# Mutating a minibinder against a RusA family endonuclease

The target was a RusA family crossover junction endodeoxyribonuclease from Acetobacteraceae.

Target sequence: MTGLTITIPGAAVGKGRPRFGNGRTYTDRKTLNAEAWIRQCAVEQVGQPMLEGPLRVDMRIDVAVPASWSRRKRQSALDGTLRATGRPDVDNVSKAALDALNGIVWRDDAQVDELHIVRRYAEAPGICLTVMPA

Starting binder sequence: SNQKLKRRYSRLTKKAFKQIFALQDQVGDNKAADKVVKKFFKEDFELKLKVLKLVKEGKDAKKELKKLIKKQKKVTKKAAKALKKLIKKAKQ

This is the structural model for those sequences.
Amino acid sequence: MTGLTITIPGAAVGKGRPRFGNGRTYTDRKTLNAEAWIRQCAVEQVGQPMLEGPLRVDMRIDVAVPASWSRRKRQSALDGTLRATGRPDVDNVSKAALDALNGIVWRDDAQVDELHIVRRYAEAPGICLTVMPA
Amino acid sequence: SNQKLKRRYSRLTKKAFKQIFALQDQVGDNKAADKVVKKFFKEDFELKLKVLKLVKEGKDAKKELKKLIKKQKKVTKKAAKALKKLIKKAKQ
């Protein structure tokens, strides 16, 4: 069994809500930039594999520990005792990441049959995606 | 080799994205800046696909890969110049 791993450094950005202007909807700037960055990381690391069939995606969202936290609270965050809750919502992050990989890792993210998402505190912010046959 | 030039292209792309995002942040909310950045993403992605195609084909493509590296630098410089002009306007 072969899996592909993609590492995307930087704080995760979720799919923003559509905004309206002049009777139109459009994607916000932060979402567009995050998706472009995810695409760059993916293409660089795994090329354009265009995987077929049903796929499983494991996603780890790393959240940086706030600098203001005490030494004890930081340790609790890093060892997993203190859980990373809050924004960006894990579902919004997953939507942006899966959308960004259309036409690169797969034809359509509808191929993703199984999605596992974990959000945790870590030394550095990022997203780690592993893609494998379901 | 083709792989060495692909790695050089990848390093330049990372540097370019970092530079372009930093400049865009200095402009702030600005539709003209968003258009510049969107065009940069499109042009960079098209060049990257050409790089990957040449490497996948396995033929010696040193000249063509060097040409794509030069084009990537030009695309980045064009976007950076446009954003720097918009930064100046925003400060007035």

All structures and outcomes here were computed rather than measured, with each effect judged by comparing predicted interfaces.

## The aromatic patch and its surroundings

The first mutant combined K15A and F41Q, and it ranked lower than the starting design, which remained the template. The binder's Lys15 had made no consistent contact, while Phe41, on helix 2, had rested against the target's Asn33 and Ala36. The mutant could not be placed reliably on the target, so the lost aromatic ring was only a suspected cause.

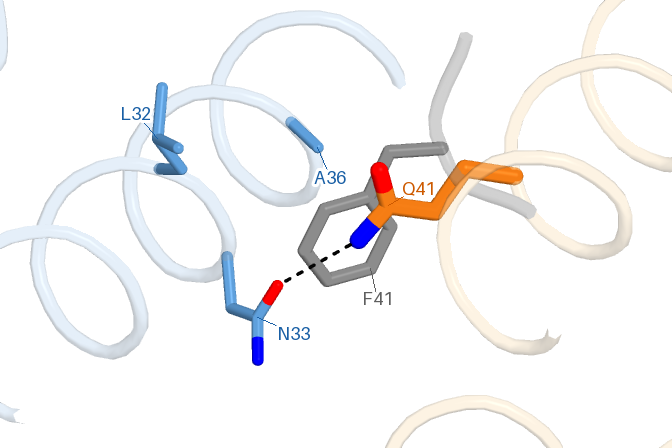
F41Q beside the target's Leu32, Asn33 and Ala36, with the old side chain gray, the new one orange and target residues blue. Dashes in these pictures mark polar contacts in a single prediction; some don't hold up in repeat predictions, and the text doesn't count them.

F17Y and F21Y, both on helix 1, were together predicted to be neutral. The binder's Tyr17 kept the packing against the target's Ala36, Trp37 and Gln40 and added a hydrogen bond to Gln40. Tyr21 stayed against the target's Asn33 and hydrogen-bonded to its backbone. There seemed to be room for both hydroxyls, but the new bonds may only have repaid the cost of leaving water. Neither mutation was kept.

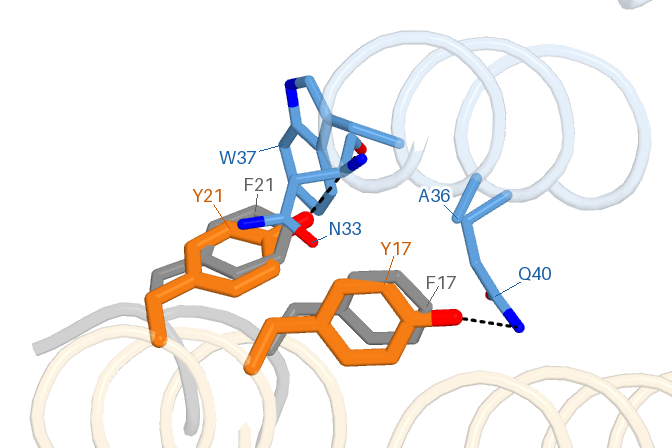
F17Y and F21Y with the target's Asn33, Ala36, Trp37 and Gln40.

K67A left predicted binding about the same and was not adopted. This position lay on the binder's helix 3, where neither lysine nor alanine made lasting contact with the target.

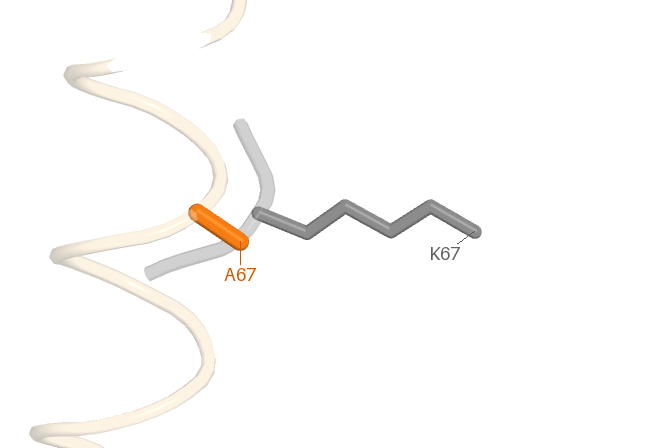
K67A, with no target residue near enough to be drawn.

Pairing F17V with L52V was predicted to be harmless, and the template stayed as it was. The binder's Val17 still reached the target's Trp37 but no longer Ala36 or Gln40, while Val52 on helix 2 met the target's Val43 as leucine had. A new hydrogen bond from the binder's Asp44 to the target's Gln40 may have offset the lost packing.

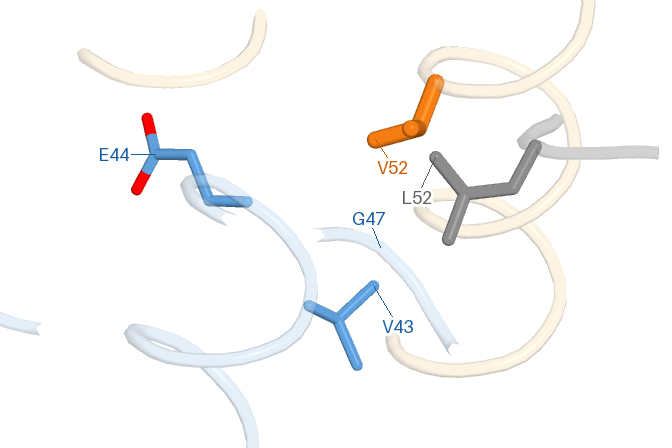
L52V near the target's Val43, Glu44 and Gly47.

With K14E and Q24Y, the design ranked level with the template and was set aside. On helix 1, Glu14 leaned on the target's Trp37, which Lys14 had only grazed. Tyr24 gave up glutamine's hydrogen bond to the target's Asn33, but lay against Arg29 and Leu32 and made a backbone hydrogen bond to Arg29. That target arginine also switched its salt bridge from the binder's Asp25 to Asp34, so the changes looked like an even trade.

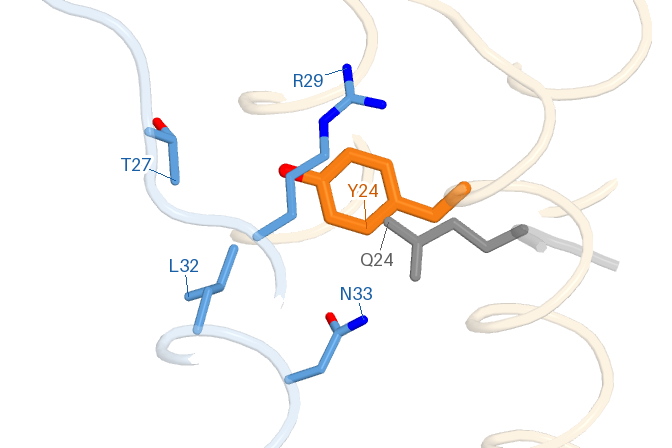
Q24Y among the target's Thr27, Arg29, Leu32 and Asn33.

The K14H and V37H mutant was predicted to bind more weakly and was dropped. The binder's Lys14 and Val37 had only brushed the target's Trp37 and Asn33, respectively. No dependable bound arrangement emerged with the two histidines, so contacts could not explain the loss.

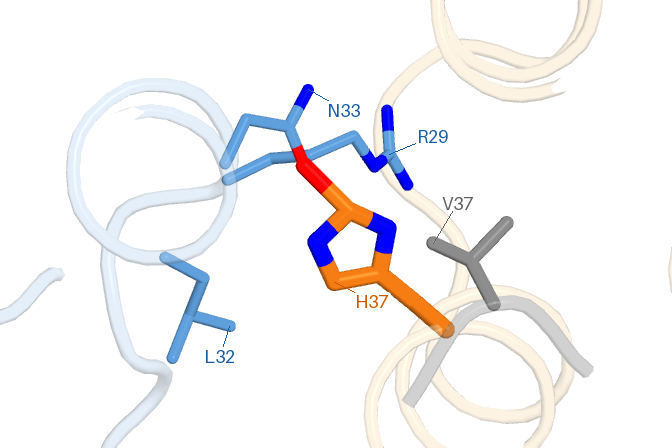
V37H near the target's Arg29, Leu32 and Asn33.

## Along the target helix, from Arg29 to Glu44

K14R and K48V together were predicted to strengthen binding greatly, and this mutant became the template. The binder's Arg14 settled against the target's Pro9 and Trp37. On helix 2, Val48 touched both Val43 and Glu44 of the target, where lysine had met only Val43. Hydrogen bonds also appeared from the binder's Lys6 to the target's Glu44 backbone and from the binder's Asp44 to the target's Gln40.

Arginine's flat end group suits aromatic neighbors, and a compact valine may fit a nonpolar surface better than a flexible, charged lysine. This comparison could not divide the credit between them.

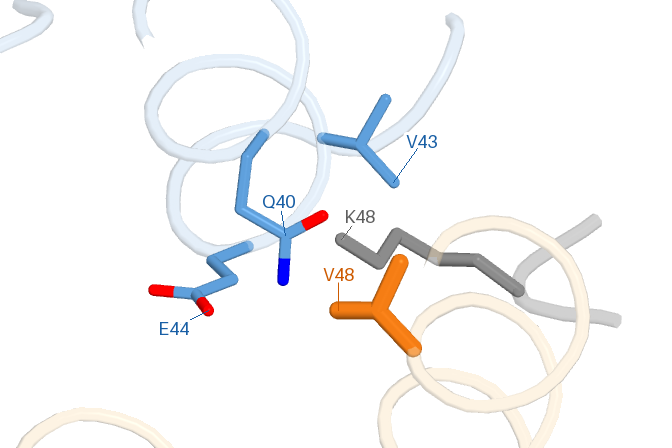
K48V with the target's Gln40, Val43 and Glu44.

On the new template, F17W with D29E was predicted to be harmful. The binder's Trp17 kept the same target partners as phenylalanine: Ala36, Trp37 and Gln40. In the binder's loop, Glu29 formed a salt bridge with the target's Arg19, whereas Asp29 had paired with Arg29. The binder's Val48 also left the target's Val43. Either the bulkier ring or the longer acid may have shifted the fit, and both were discarded.

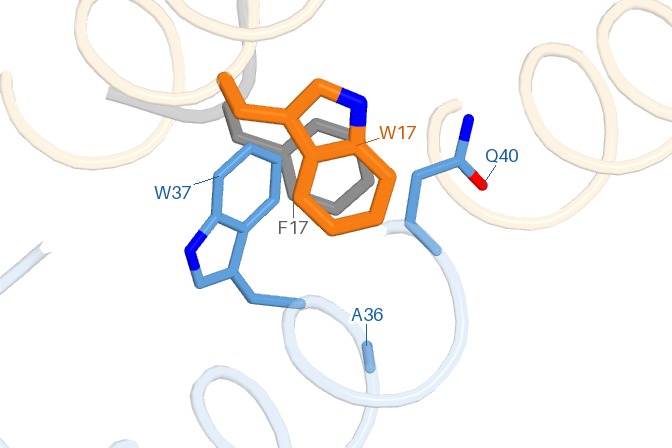
F17W beside the target's Ala36, Trp37 and Gln40.

F45L plus V75A ranked lower and was not carried forward. On helix 2, Phe45 had reached the target's Val43 and Ile104, while leucine reached only Val43. Position 75, on the binder's helix 3, had no stable target contact before or after, though alanine might have loosened the binder's own packing. The two effects could not be separated.

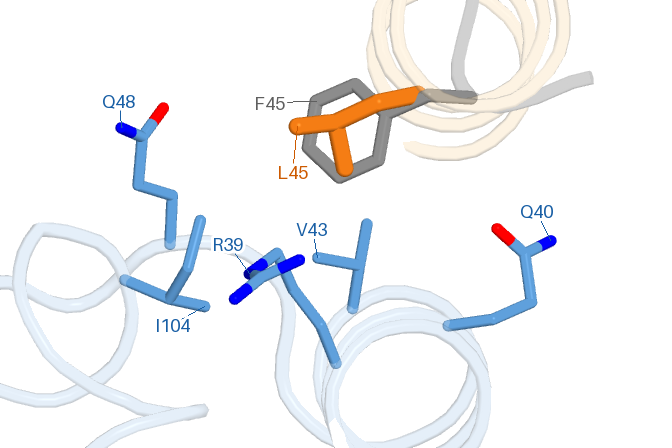
F45L with the target's Arg39, Gln40, Val43, Gln48 and Ile104.

F41N alone was predicted to weaken binding, so Phe41 stayed. Asparagine held on to the target's Ala36 but lost Asn33, and a new contact between the binder's Leu52 and the target's Gly47 did not compensate. A small polar amide probably covered this part of the target helix less well than a broad ring.

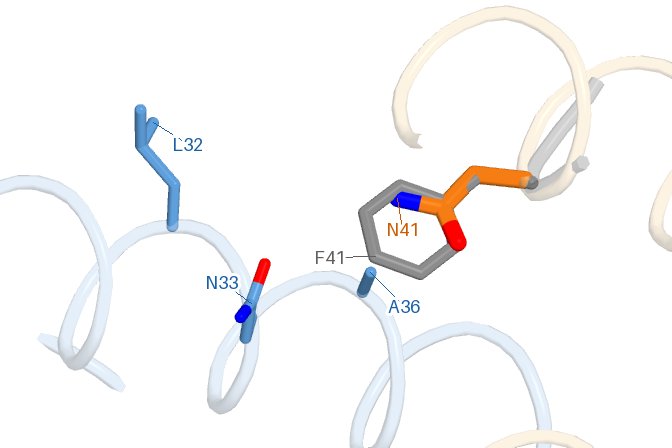
F41N next to the target's Leu32, Asn33 and Ala36.

V48R and L52R made predicted binding far weaker and were rejected. The binder's Arg48 still lay against the target's Val43 and Glu44. Arg52 traded leucine's packing on those two residues for the target's Val46 and Gly47, and hydrogen-bonded to the backbone of Glu44 and Val46. Elsewhere, the binder's Arg14 lost the target's Pro9, and Asp44 lost its bond to the target's Gln40. Two long, charged side chains may have been costly to bury around Val43, despite the new hydrogen bonds.

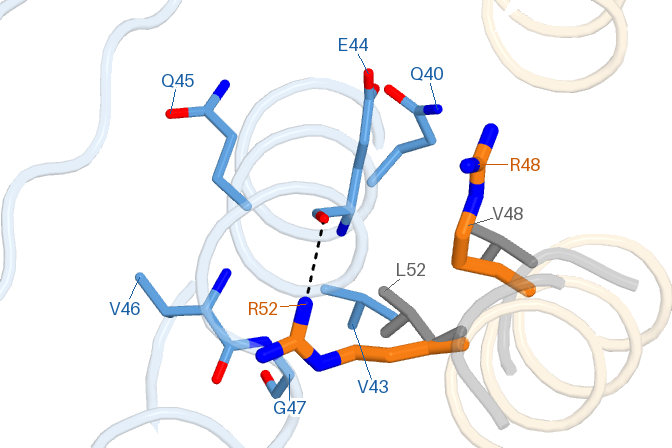
V48R and L52R near the target's Gln40, Val43, Glu44, Val46 and Gly47.

The combination of F21R and D29I was predicted to be strongly deleterious, leaving the template unchanged. The binder's Arg21 still met the target's Asn33. Isoleucine, being uncharged, could not keep the loop's salt bridge to the target's Arg29 and lay against Thr25 and Tyr26 instead. Farther away, the binder's Ser10 and Val48 lost the target's Glu44, and Arg14 lost Pro9. Removing an acid and adding a base near a target arginine plausibly disturbed the whole interface.

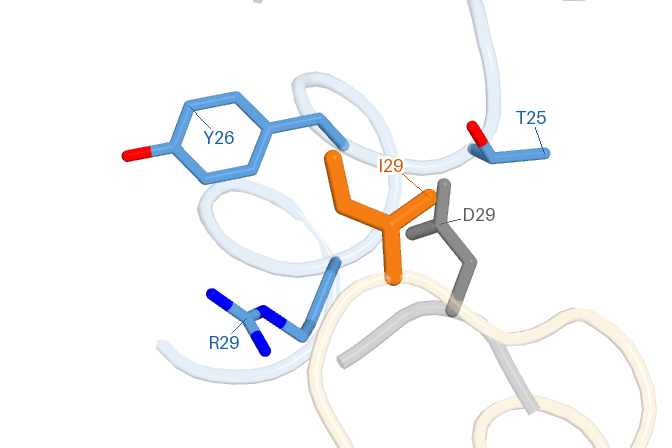
D29I with the target's Thr25, Tyr26 and Arg29.

F41Q, now on its own, ranked far lower and was discarded. Like asparagine, glutamine kept the target's Ala36 and lost Asn33, and the binder's Arg14 also slipped off the target's Pro9. Both amides thus pointed to a preference for a large nonpolar ring at position 41, although the contacts did not clearly explain why glutamine cost more.

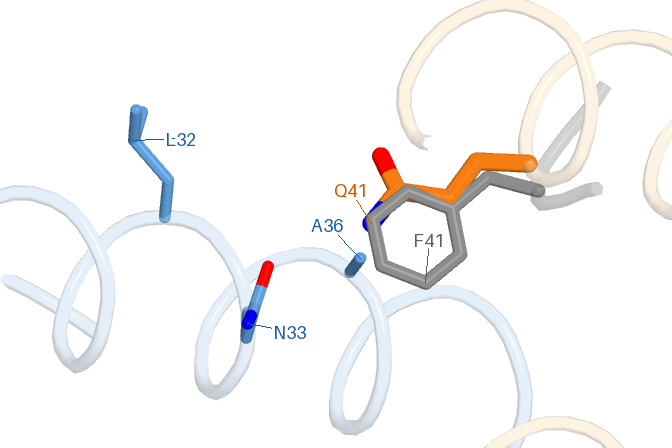
F41Q alongside the target's Leu32, Asn33 and Ala36.

Predicted binding was weaker with F17L, and Phe17 was retained. Leucine touched the target's Gln40 but not Ala36 or Trp37. The binder's Ser10 and Asp44 lost their hydrogen bonds, while Arg14 left the target's Pro9 and formed a salt bridge with Glu44. Valine had been tolerated at position 17 in a double mutant of the earlier template, so the cost may have reflected this wider rearrangement more than a strict need for a ring.

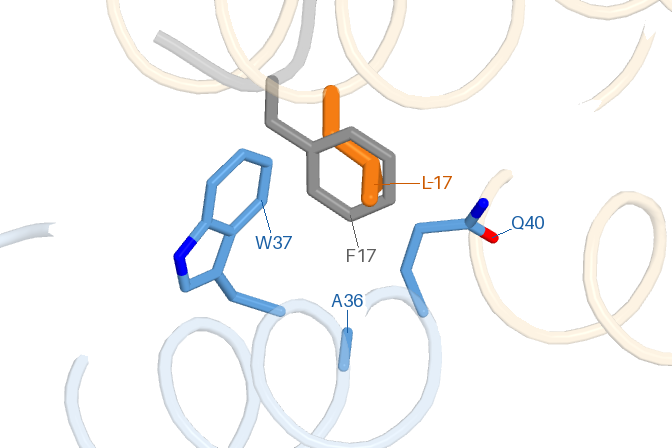
F17L near the target's Ala36, Trp37 and Gln40.

R14Q was predicted to be neutral and was not kept. The binder's Gln14 stayed on the target's Trp37 without reaching Pro9, and Val48 lost its contact with the target's Glu44. Both lost contacts therefore seemed dispensable, making them poor explanations for the preceding declines. The result also hinted that K48V mattered in the earlier large gain, though it was never tested alone.

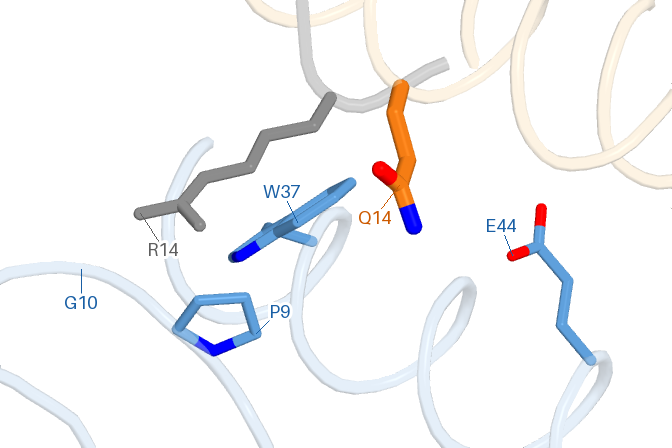
R14Q with the target's Pro9, Gly10, Trp37 and Glu44.

## Helix 2 opposite the target's Gln40 and Val43

D44S was predicted to be beneficial and joined the template. The binder's Asp44 had hydrogen-bonded to the target's Gln40, and with serine the link became a backbone hydrogen bond. The binder's Leu52 also gained contact with the target's Gly47. A small, uncharged residue may have let helix 2 sit closer, or eased repulsion from the target's Glu44.

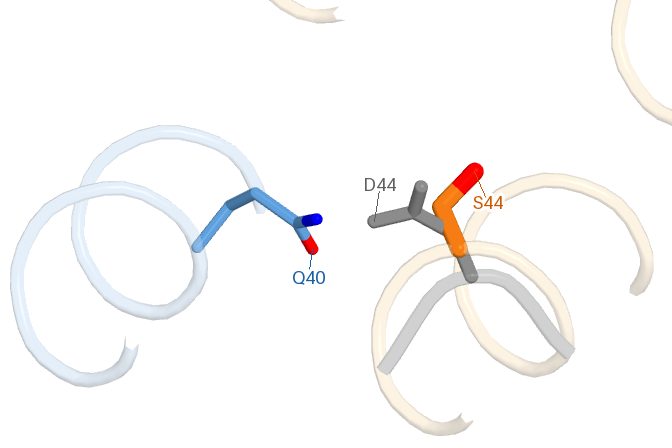
D44S beside the target's Gln40.

F45L with L49Q ranked higher and became the next template. In the Ser44 template, the binder's Phe45 had contacted the target's Arg39, Val43 and Ile104. Leu45 kept only Val43 of these but added a backbone hydrogen bond to the target's Gln40. Gln49 merely skimmed Val43, where leucine had packed, and the binder's Leu52 drew back from the target's Gly47.

Less bulk may have helped the helix settle against Gln40. However, F45L had ranked lower when paired with V75A, so the partner mutation or the presence of Ser44 probably mattered, and Leu45 could not take the credit alone.

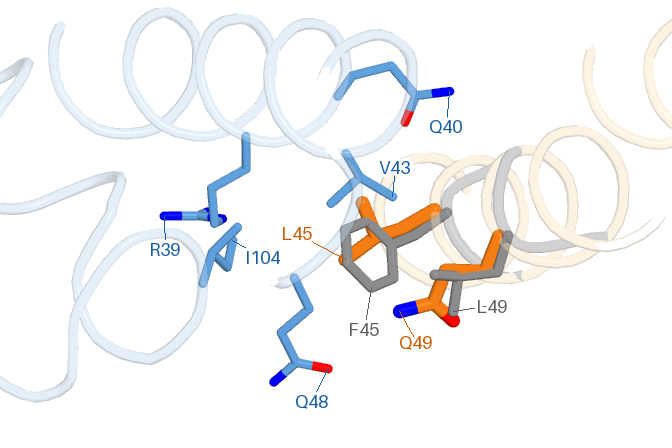
F45L and L49Q with the target's Arg39, Gln40, Val43, Gln48 and Ile104.

L52V and K67A made no appreciable difference to predicted binding, and neither was adopted. The binder's Leu52 had only lightly touched the target's Val43, Glu44, Val46 and Gly47, whereas valine rested on Glu44. Binder position 67 again stayed out of the interface.

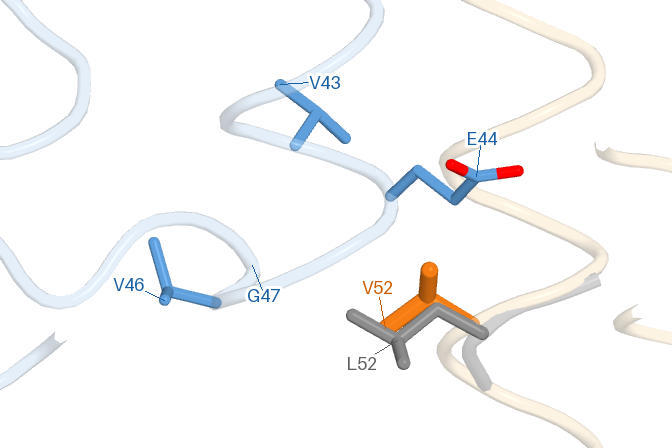
L52V near the target's Val43, Glu44, Val46 and Gly47.

## The whole interface

The best design carried K14R, D44S, F45L, K48V and L49Q. It ranked far higher than the starting design, and its interface was predicted with confidence.

Final binder sequence: SNQKLKRRYSRLTRKAFKQIFALQDQVGDNKAADKVVKKFFKESLELVQKVLKLVKEGKDAKKELKKLIKKQKKVTKKAAKALKKLIKKAKQ

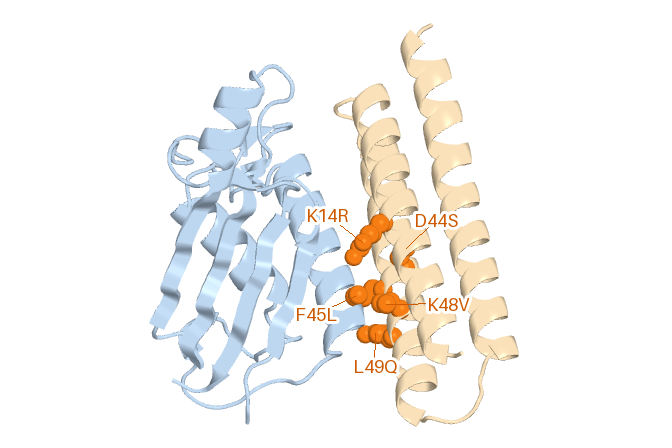
The final complex, with the target pale blue, the binder pale orange and side chains that differ from the start as orange spheres.

The predictions favored a binder that laid two helices along the target's helix from Arg29 to Glu44. At one end, the binder's acidic Asp25 and Asp29 paired with the target's Arg29, and Gln24 hydrogen-bonded to the target's Asn33. In the middle, the binder's Phe17, Phe21 and Phe41 covered the target's Asn33, Ala36, Trp37 and Gln40. Phenylalanine at 41 had the clearest support, while tyrosines were tolerated at 17 and 21. At binder position 14, either arginine or glutamine served against the target's Trp37.

Toward the target's Gln40, Val43 and Glu44, the predictions favored a small, neutral serine at binder position 44 and, in the combinations tested, modest nonpolar side chains at 45 and 48 with glutamine at 49. The binder's Lys6 and Ser10 added hydrogen bonds to the target's Glu44.

The predictions argued against amides at binder position 41, leucine at 17, paired arginines at 48 and 52, and paired histidines at 14 and 37. Both mutants that replaced the binder's Asp29 also ranked lower, so keeping that short acid looked prudent, although each carried a second mutation.